Student: The target is cellulose synthase from Comamonadaceae, possibly a single domain of it: MSDVNSGHPTDVSEHLARQQCARQWRHFLHALAAEFATALSPADLRILSRRIGLRFATELPLPPQPTLDGVQAAMSRQWQDLDWGWVNLVQHADHVEIVHACSPLTAAFGAAASDWATGFLEGVYQQWFDQQGAPGLTVSQTQAADSWGSVSFRLGR

The starting design is a 76-residue minibinder: SKEEIEKAVKEIEELEAELREAIEKSESLSEEEKRKLYKDVLSAAYLRKRAARRGDLGTLRLVKERLEEEIAKVKS

Backbone model:
């Protein structure tokens, strides 16, 4: 049943995906993630990752945009300049759907870290939307990272 | 090599088109499922372009494999 245990093709694919993290940082980030996983619970790691995302977006702020499409374009430009994929924003009746495509997080930290490492993106989007004048709205993850690096969140009350 | 990269890029572009057609012709997929799969085609194209720029044949092989898997699922 589990594709994780299907053998060589899945293992090779995970190795090749890890090649997307810069060589200068790859072994360090893997060691960092592994050490944190032995010292902290997944819940605490997610909180830490979210705080890192808030700091990241504070240091790389998003200029104010008049429309949601403008926010999407500005965010995606930042991500594409960093080779971190792109984002789609979809307005619904009571929330904004945030879909981050092609995130490199699994390559950088390993598959075991995926559940807590996406907290980083949650923090980035929280801070960027706060910068756009959306106080009182919260970003929270709605779908786990998939095999394409796609991660979904919602912005809402 | 450059030739291997170009071959892989063309193969993936053909698979992207094949998946898009399979999604369009599917009678069993909901509109939500189709929208998600169309997004996967865009993700594959992004990864293909980035991997080609970097000369990363390994990533191109991964993208190909994932597209083949999705095509098989849509057509099953």
């Amino acid at each position: 049943m589990s594709d994780v245990n299907s053998g060589h093709p899945t293992d090779v694919s995970e190795h090749l995906a890890r090649q997307q993290c810069a060589r200068q940082w790859r072994h360090f980030l893997h060691a960092l993630a592994a050490e944190f996983a032995t010292a902290l619970s997944p819940a605490d790691l997610r909180i830490l990752s979210r705080r890192i995302g808030l700091r990241f977006a504070t240091e790389l702020p998003l200029p104010p945009q008049p429309t949601l499409d403008g926010v999407q374009a500005a965010m995606s430009r930042q991500w594409q300049d960093l080779d971190w994929g792109w984002v789609n924003l979809v307005q619904h009746a009571d929330h904004v759907e945030i879909v981050h495509a092609c995130s490199p997080l699994t390559a950088a930290f390993g598959a075991a870290a995926s559940d807590w490492a996406t907290g980083f993106l949650e923090g980035v989007y929280q801070q960027w939307f706060d910068q756009q004048g959306a106080p009182g709205l919260t970003v929270s993850q709605t779908q786990a990272a998939d095999s394409w690096g796609s991660v979904s969140f919602r912005l809402g009350r | 090599s450059k030739e291997e990269i170009e071959k892989a890029v063309k193969e993936i572009e053909e698979l992207e088109a094949e998946l898009r057609e399979a999604i369009e012709k599917s009678e069993s997929l909901s509109e939500e499922e189709k929208r998600k799969l169309y997004k996967d085609v865009l993700s594959a194209a992004y990864l293909r372009k980035r991997a080609a720029r970097r000369g990363d044949l390994g990533t191109l092989r991964l993208v190909k494999e994932r597209l083949e898997e999705e095509i098989a699922k849509v057509k099953s």

Where do they meet?

Tutor: Mainly along the binder's second helix, which lies across the target's Trp86, Val99, Cys102 and Trp148 and sends arginines toward its Asp83. All structures and outcomes here are computed predictions, not measurements.

Student: Each round starts from the best design so far. What does changing the binder's Asp40→Phe do?

Tutor: Predicted binding is reduced. The change removes a negative charge near the target's Asp146 and keeps contact with its Trp148. However, binder Ala44 and Arg66 leave that tryptophan and Leu47 leaves target Cys102, which may outweigh new contacts with target Trp86 and Asp83.

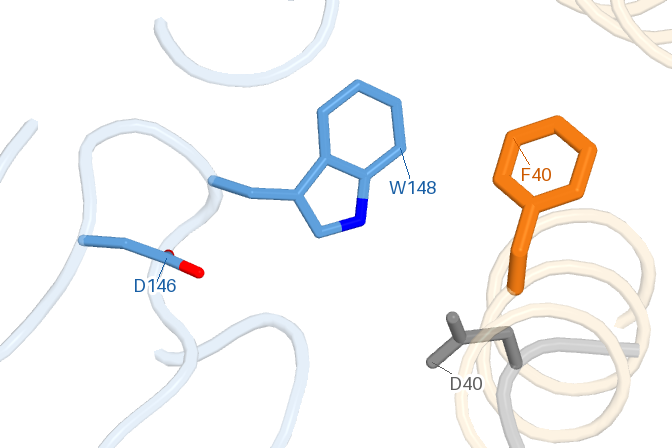
Asp40→Phe near target Asp146 and Trp148, with the old side chain gray, the new one orange and target residues blue. Throughout, dashed lines are the polar contacts of just the one model drawn; the discussion ignores those that don't recur across predictions.

Student: What about Ala44→Val with Gly58→Ile?

Tutor: The pair reduces predicted binding. Val44 still meets target Trp148, while position 58, in the third helix, makes no lasting target contact. Binder Glu70 loses its hydrogen bond and packing with Trp148, but neither change can be blamed alone.

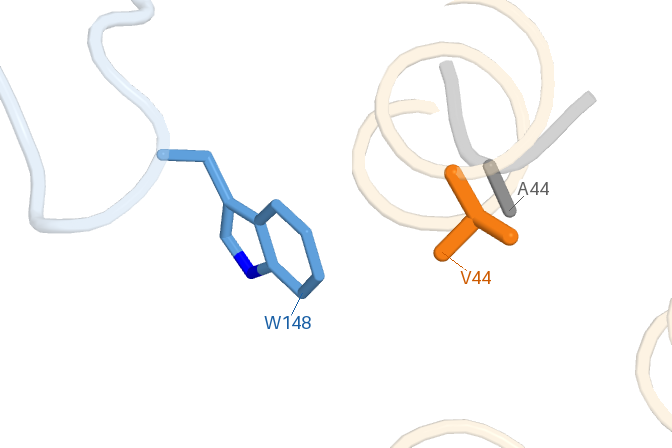
Ala44→Val beside target Trp148.

Student: And Asp40→Lys?

Tutor: Predicted binding is reduced. A positive charge might seem suited to target Asp146, but the binder has no reliable placement, so contacts cannot explain the result.

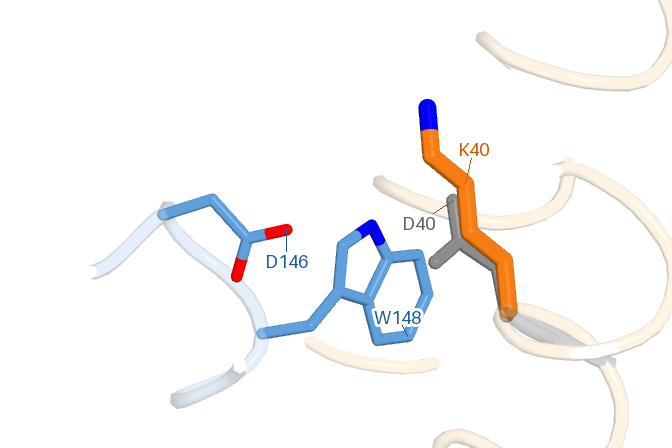
Asp40→Lys near target Asp146 and Trp148.

Student: What does Glu65→Ser do in the third helix?

Tutor: It leaves predicted binding essentially unchanged. Serine touches target Val12, where glutamate had no steady partner, and binder Glu69 reaches target Pro9. These contacts bring no clear benefit, so the starting design stays.

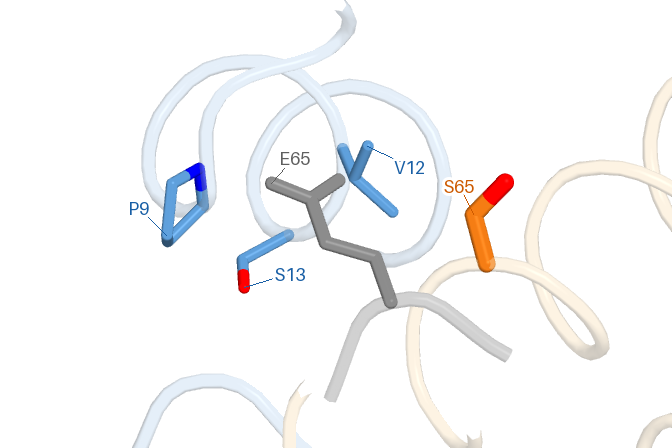
Glu65→Ser with target Pro9, Val12 and Ser13.

Student: Back in the second helix, Leu42→Val?

Tutor: That reduces predicted binding. Leucine rests against target Trp86, and the shorter valine may not reach as well, though the variant's placement is too uncertain to tell.

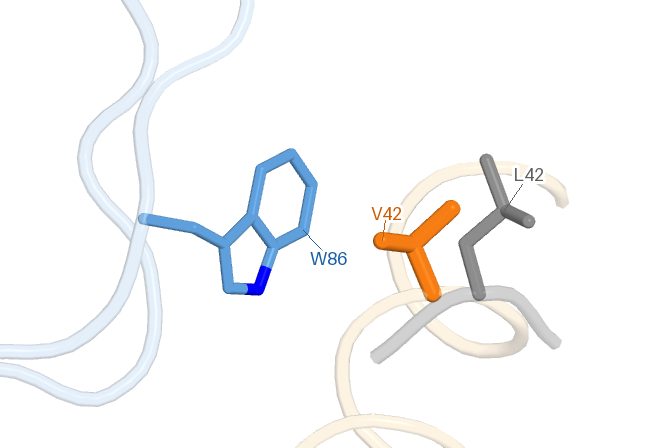
Leu42→Val beside target Trp86.

Student: How about Ala45→Gly together with Lys49→Phe?

Tutor: Predicted binding is improved, and both changes are carried forward. Neither old residue held a steady target contact. Now Phe49 lies against target Gln80 and Trp86, while Gly45 just grazes that tryptophan. Binder Leu42 gains a backbone hydrogen bond to Trp86 and contact with target Asn88, and binder Lys39 bonds to target Gln143, although Glu70 leaves target Trp148. Plausibly, glycine makes room for Trp86 while the aromatic ring covers it, but this round cannot separate their effects.

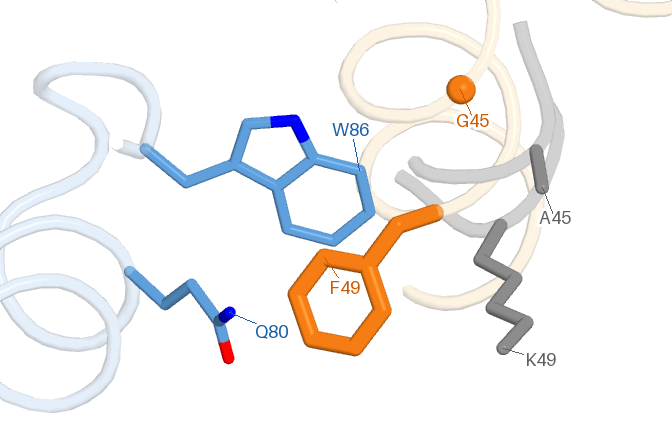
Ala45→Gly and Lys49→Phe with target Gln80 and Trp86.

Student: On that design, what does Lys39→Arg do?

Tutor: It reduces predicted binding. Arginine keeps contact with target Val99, adds Trp86, and hydrogen-bonds to Asn88 instead of Gln143. The binder shifts, and its Leu42 loses the backbone bond to Trp86 and its packing against Asn88 and Val99. The larger side chain seems to gain contacts at its neighbor's expense.

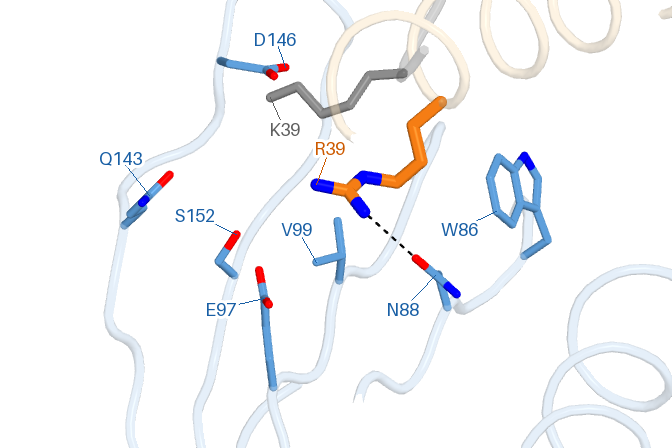
Lys39→Arg among target Trp86, Asn88, Val99 and Gln143.

Student: And Asp40→Phe, now with Gly45 and Phe49 present?

Tutor: Here predicted binding is improved, and the change is kept. Aspartate was hydrogen-bonded to target Trp148 but close to the similarly charged target Asp146. Phenylalanine packs against the tryptophan and presumably relieves that repulsion. Unlike in the first round, no contacts elsewhere are lost, which may be why the same change fares differently.

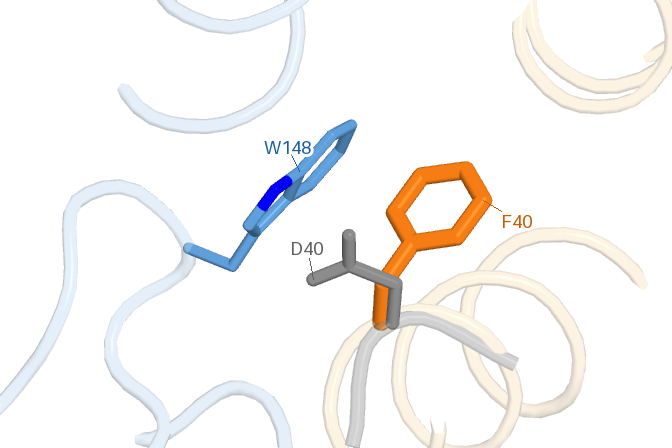
Asp40→Phe beside target Trp148.

Student: What happens with Phe49→Met and Arg50→Glu?

Tutor: Predicted binding is sharply reduced, with no dependable arrangement of the complex. Phe49 covered target Gln80 and Trp86, while Arg50 only brushed target Gln19, Gln20 and Asp83. Losing the ring could hurt, as could placing a negative charge near Asp83.

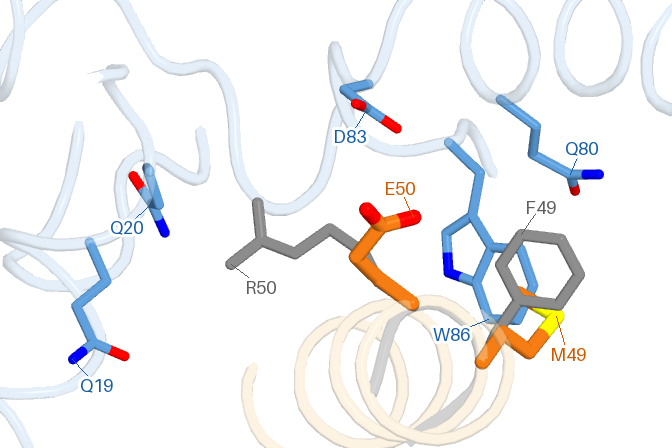
Phe49→Met and Arg50→Glu, overlaid on the earlier design's pose, with target Gln19, Gln20, Gln80, Asp83 and Trp86.

Student: And Arg66→Lys, in the third helix?

Tutor: This improves predicted binding and joins the best design so far. Lysine retains arginine's hydrogen bond to target Ser13 and contact with Trp148, and adds target Val12. Binder Leu62 also reaches target Pro9, and binder Glu65 bonds to target His8. A slimmer side chain with the same charge may let this helix settle better.

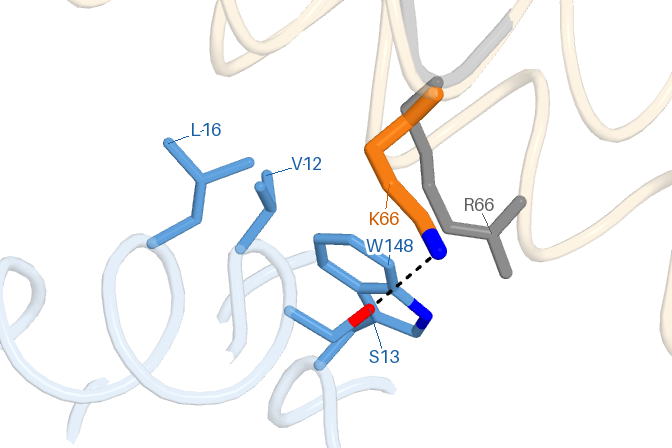
Arg66→Lys with target Val12, Ser13, Leu16 and Trp148.

Student: What does Gly45→Ala do?

Tutor: Predicted binding is reduced, even though alanine makes fuller contact with target Trp86. This reversal isolates position 45 and suggests that glycine itself contributes, perhaps because even a methyl group crowds the ring.

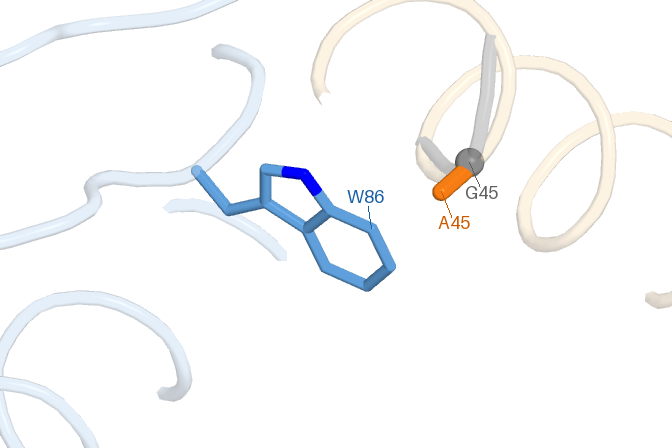
Gly45→Ala beside target Trp86.

Student: How does Tyr46→Thr fare?

Tutor: Predicted binding is greatly reduced. Threonine still touches target Gly85, Trp86 and Cys102, but lacks tyrosine's hydrogen bond to the Gly85 backbone. Binder Leu42 loses its bond to Trp86 and contact with target Val99, and binder Phe49 comes off Trp86. Tyrosine's long, hydroxyl-tipped ring appears to position the surrounding patch.

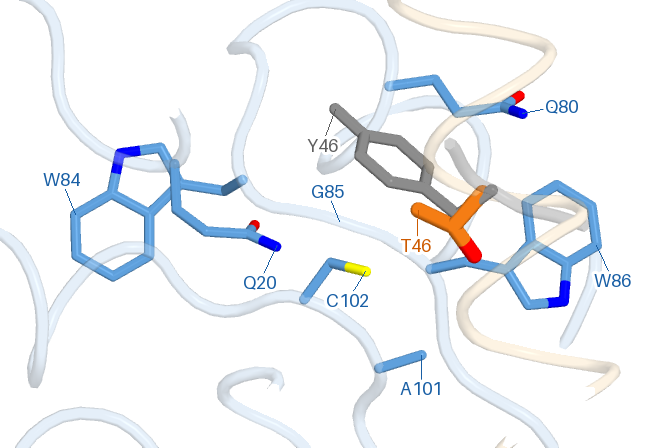
Tyr46→Thr with target Gly85, Trp86 and Cys102.

Student: And Arg54→Tyr?

Tutor: Predicted binding is about unchanged, so arginine stays. Its salt bridge to target Asp83 gives way to a hydrogen bond and packing with the same residue, which may compensate. Binder Leu62 and Glu65 lose contacts without an evident net cost.

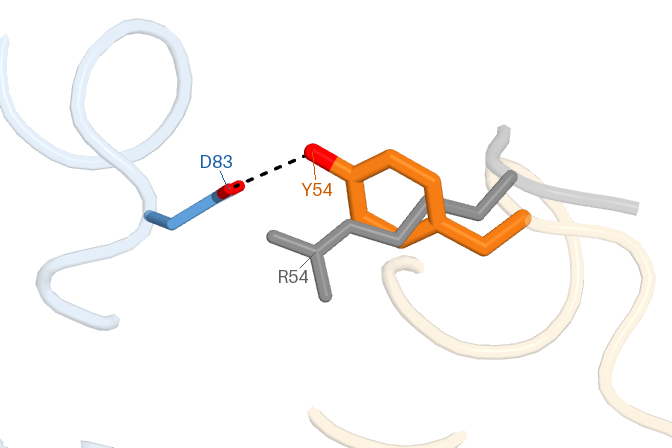
Arg54→Tyr beside target Asp83.

Student: What about Arg50→Gln?

Tutor: It leaves predicted binding much the same and is not kept. Glutamine replaces arginine's glancing contacts with a hydrogen bond to target Gln20, and binder Thr59 meets target Leu16. Binder Leu62 and Glu65 again lose contacts, possibly offsetting those gains.

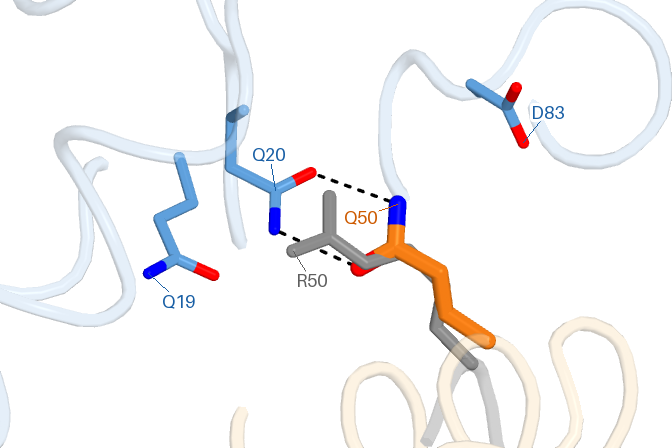
Arg50→Gln with target Gln19, Gln20 and Asp83.

Student: What comes of Leu42→Ala?

Tutor: A large reduction in predicted binding, with no trustworthy placement. Leucine sits among target Trp86, Asn88, Val99 and Ala101, and alanine is probably too small to fill that space.

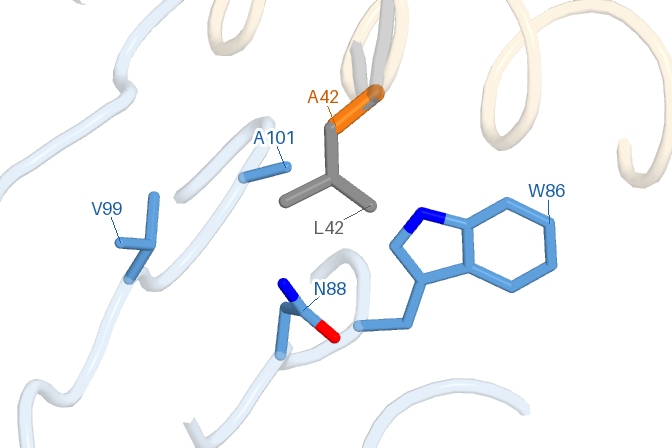
Leu42→Ala, overlaid on the earlier design's pose, with target Trp86, Asn88, Val99 and Ala101.

Student: And Leu42→Asn?

Tutor: Again predicted binding is strongly reduced, and the placement is uncertain. Asparagine is closer to leucine in size but polar, suggesting that this spot needs hydrophobic character as well as bulk.

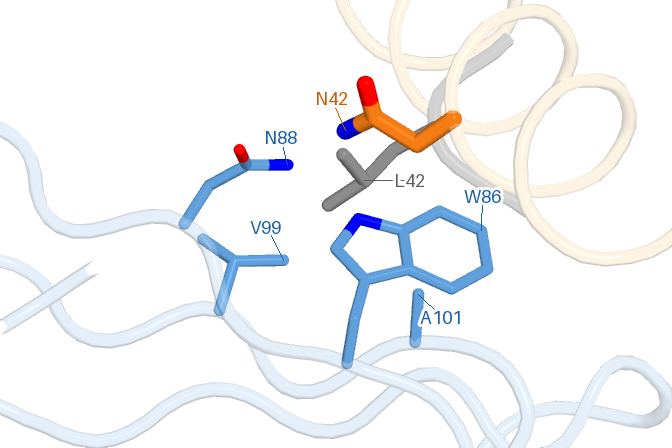
Leu42→Asn among target Trp86, Asn88, Val99 and Ala101.

Student: What about Leu42→Val on the current design?

Tutor: Predicted binding is reduced, though less than with alanine or asparagine. Valine only skims target Trp86, Asn88 and Ala101, losing the Val99 contact and the backbone bond to Trp86. It seems suitably hydrophobic but too short, and new third-helix contacts with target His15 and Leu16 do not make up for it.

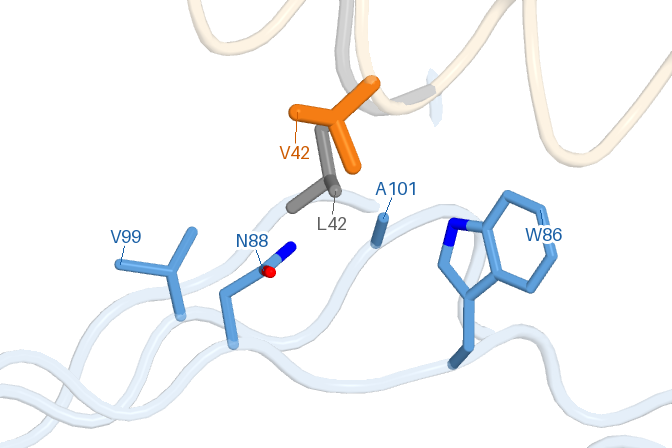
Leu42→Val among target Trp86, Asn88, Val99 and Ala101.

Student: And Arg50→Val?

Tutor: That change reduces predicted binding. Valine finds no stable partner. Binder Arg54 gains a bond to target Gln19, but Lys39, Leu47 and Arg53 lose contacts with target Ser152, Cys102 and Gln80, respectively. Since glutamine is tolerated, a longer polar side chain may suit this position better than a short, branched one that favors helices less.

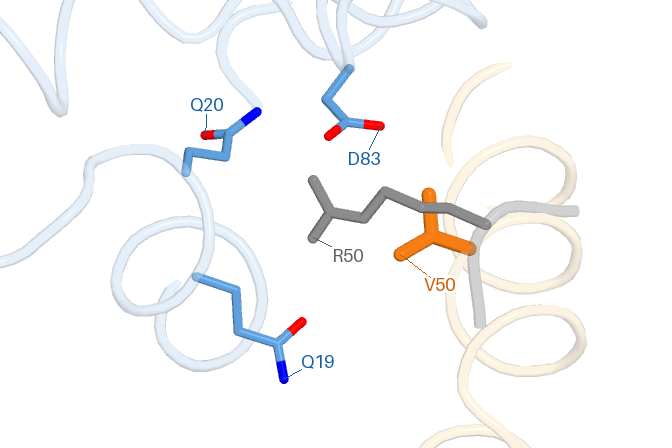
Arg50→Val with target Gln19, Gln20 and Asp83.

Student: What do Ala8→Val and Lys39→Arg do together?

Tutor: Predicted binding is roughly unchanged, and neither is kept. Position 8, in the first helix, has no steady target contact either way. Arg39 keeps lysine's contacts with target Val99 and Gln143 but loses Ser152, and binder Lys66 leaves target Val12. This time binder Leu42 keeps its contacts, which may explain the milder result, though an effect of Val8 cannot be excluded.

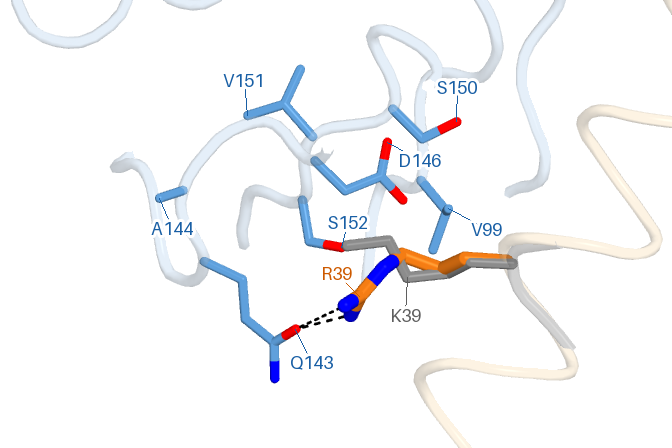
Lys39→Arg with target Val99, Gln143 and Ser152.

Student: Which design is best overall?

Tutor: The one carrying Asp40→Phe, Ala45→Gly, Lys49→Phe and Arg66→Lys. Its predicted binding is greatly improved over the start, and its interface is modelled with confidence: SKEEIEKAVKEIEELEAELREAIEKSESLSEEEKRKLYKFVLSAGYLRFRAARRGDLGTLRLVKEKLEEEIAKVKS

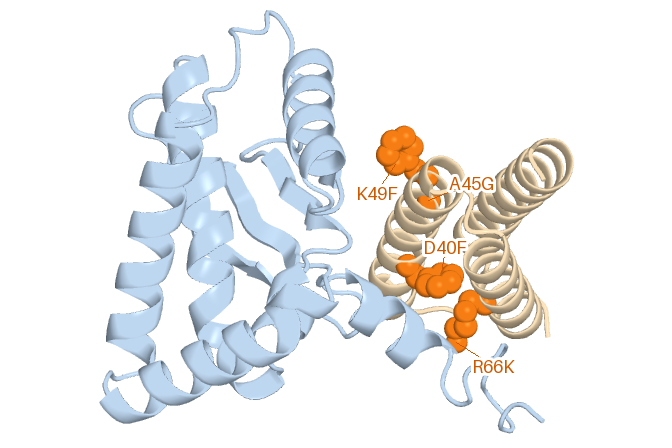
The final complex, with the target pale blue, the binder pale orange and side chains that differ from the start as orange spheres.

Student: So what does this target want from a binder?

Tutor: The predictions favor a helix fitted closely around the target's Trp86. On the binder, that means leucine at 42 for hydrophobic reach, glycine at 45 for room, and tyrosine at 46 to bond to the target backbone. Phe49 covers the same tryptophan, though it is never changed alone. With that patch in place, phenylalanine is favored at 40, against target Trp148.

Around this core, the predictions favor lysine at 66, beside target Val12 and Ser13, and lysine at 39, where arginine offers no gain. Binder Arg53 and Arg54 pair with target Asp83, though tyrosine also serves at 54, and position 50 accepts arginine or glutamine. They argue against a shorter or polar residue at 42, alanine at 45, threonine at 46, valine at 50, and new contacts that come at the cost of the fit around Trp86.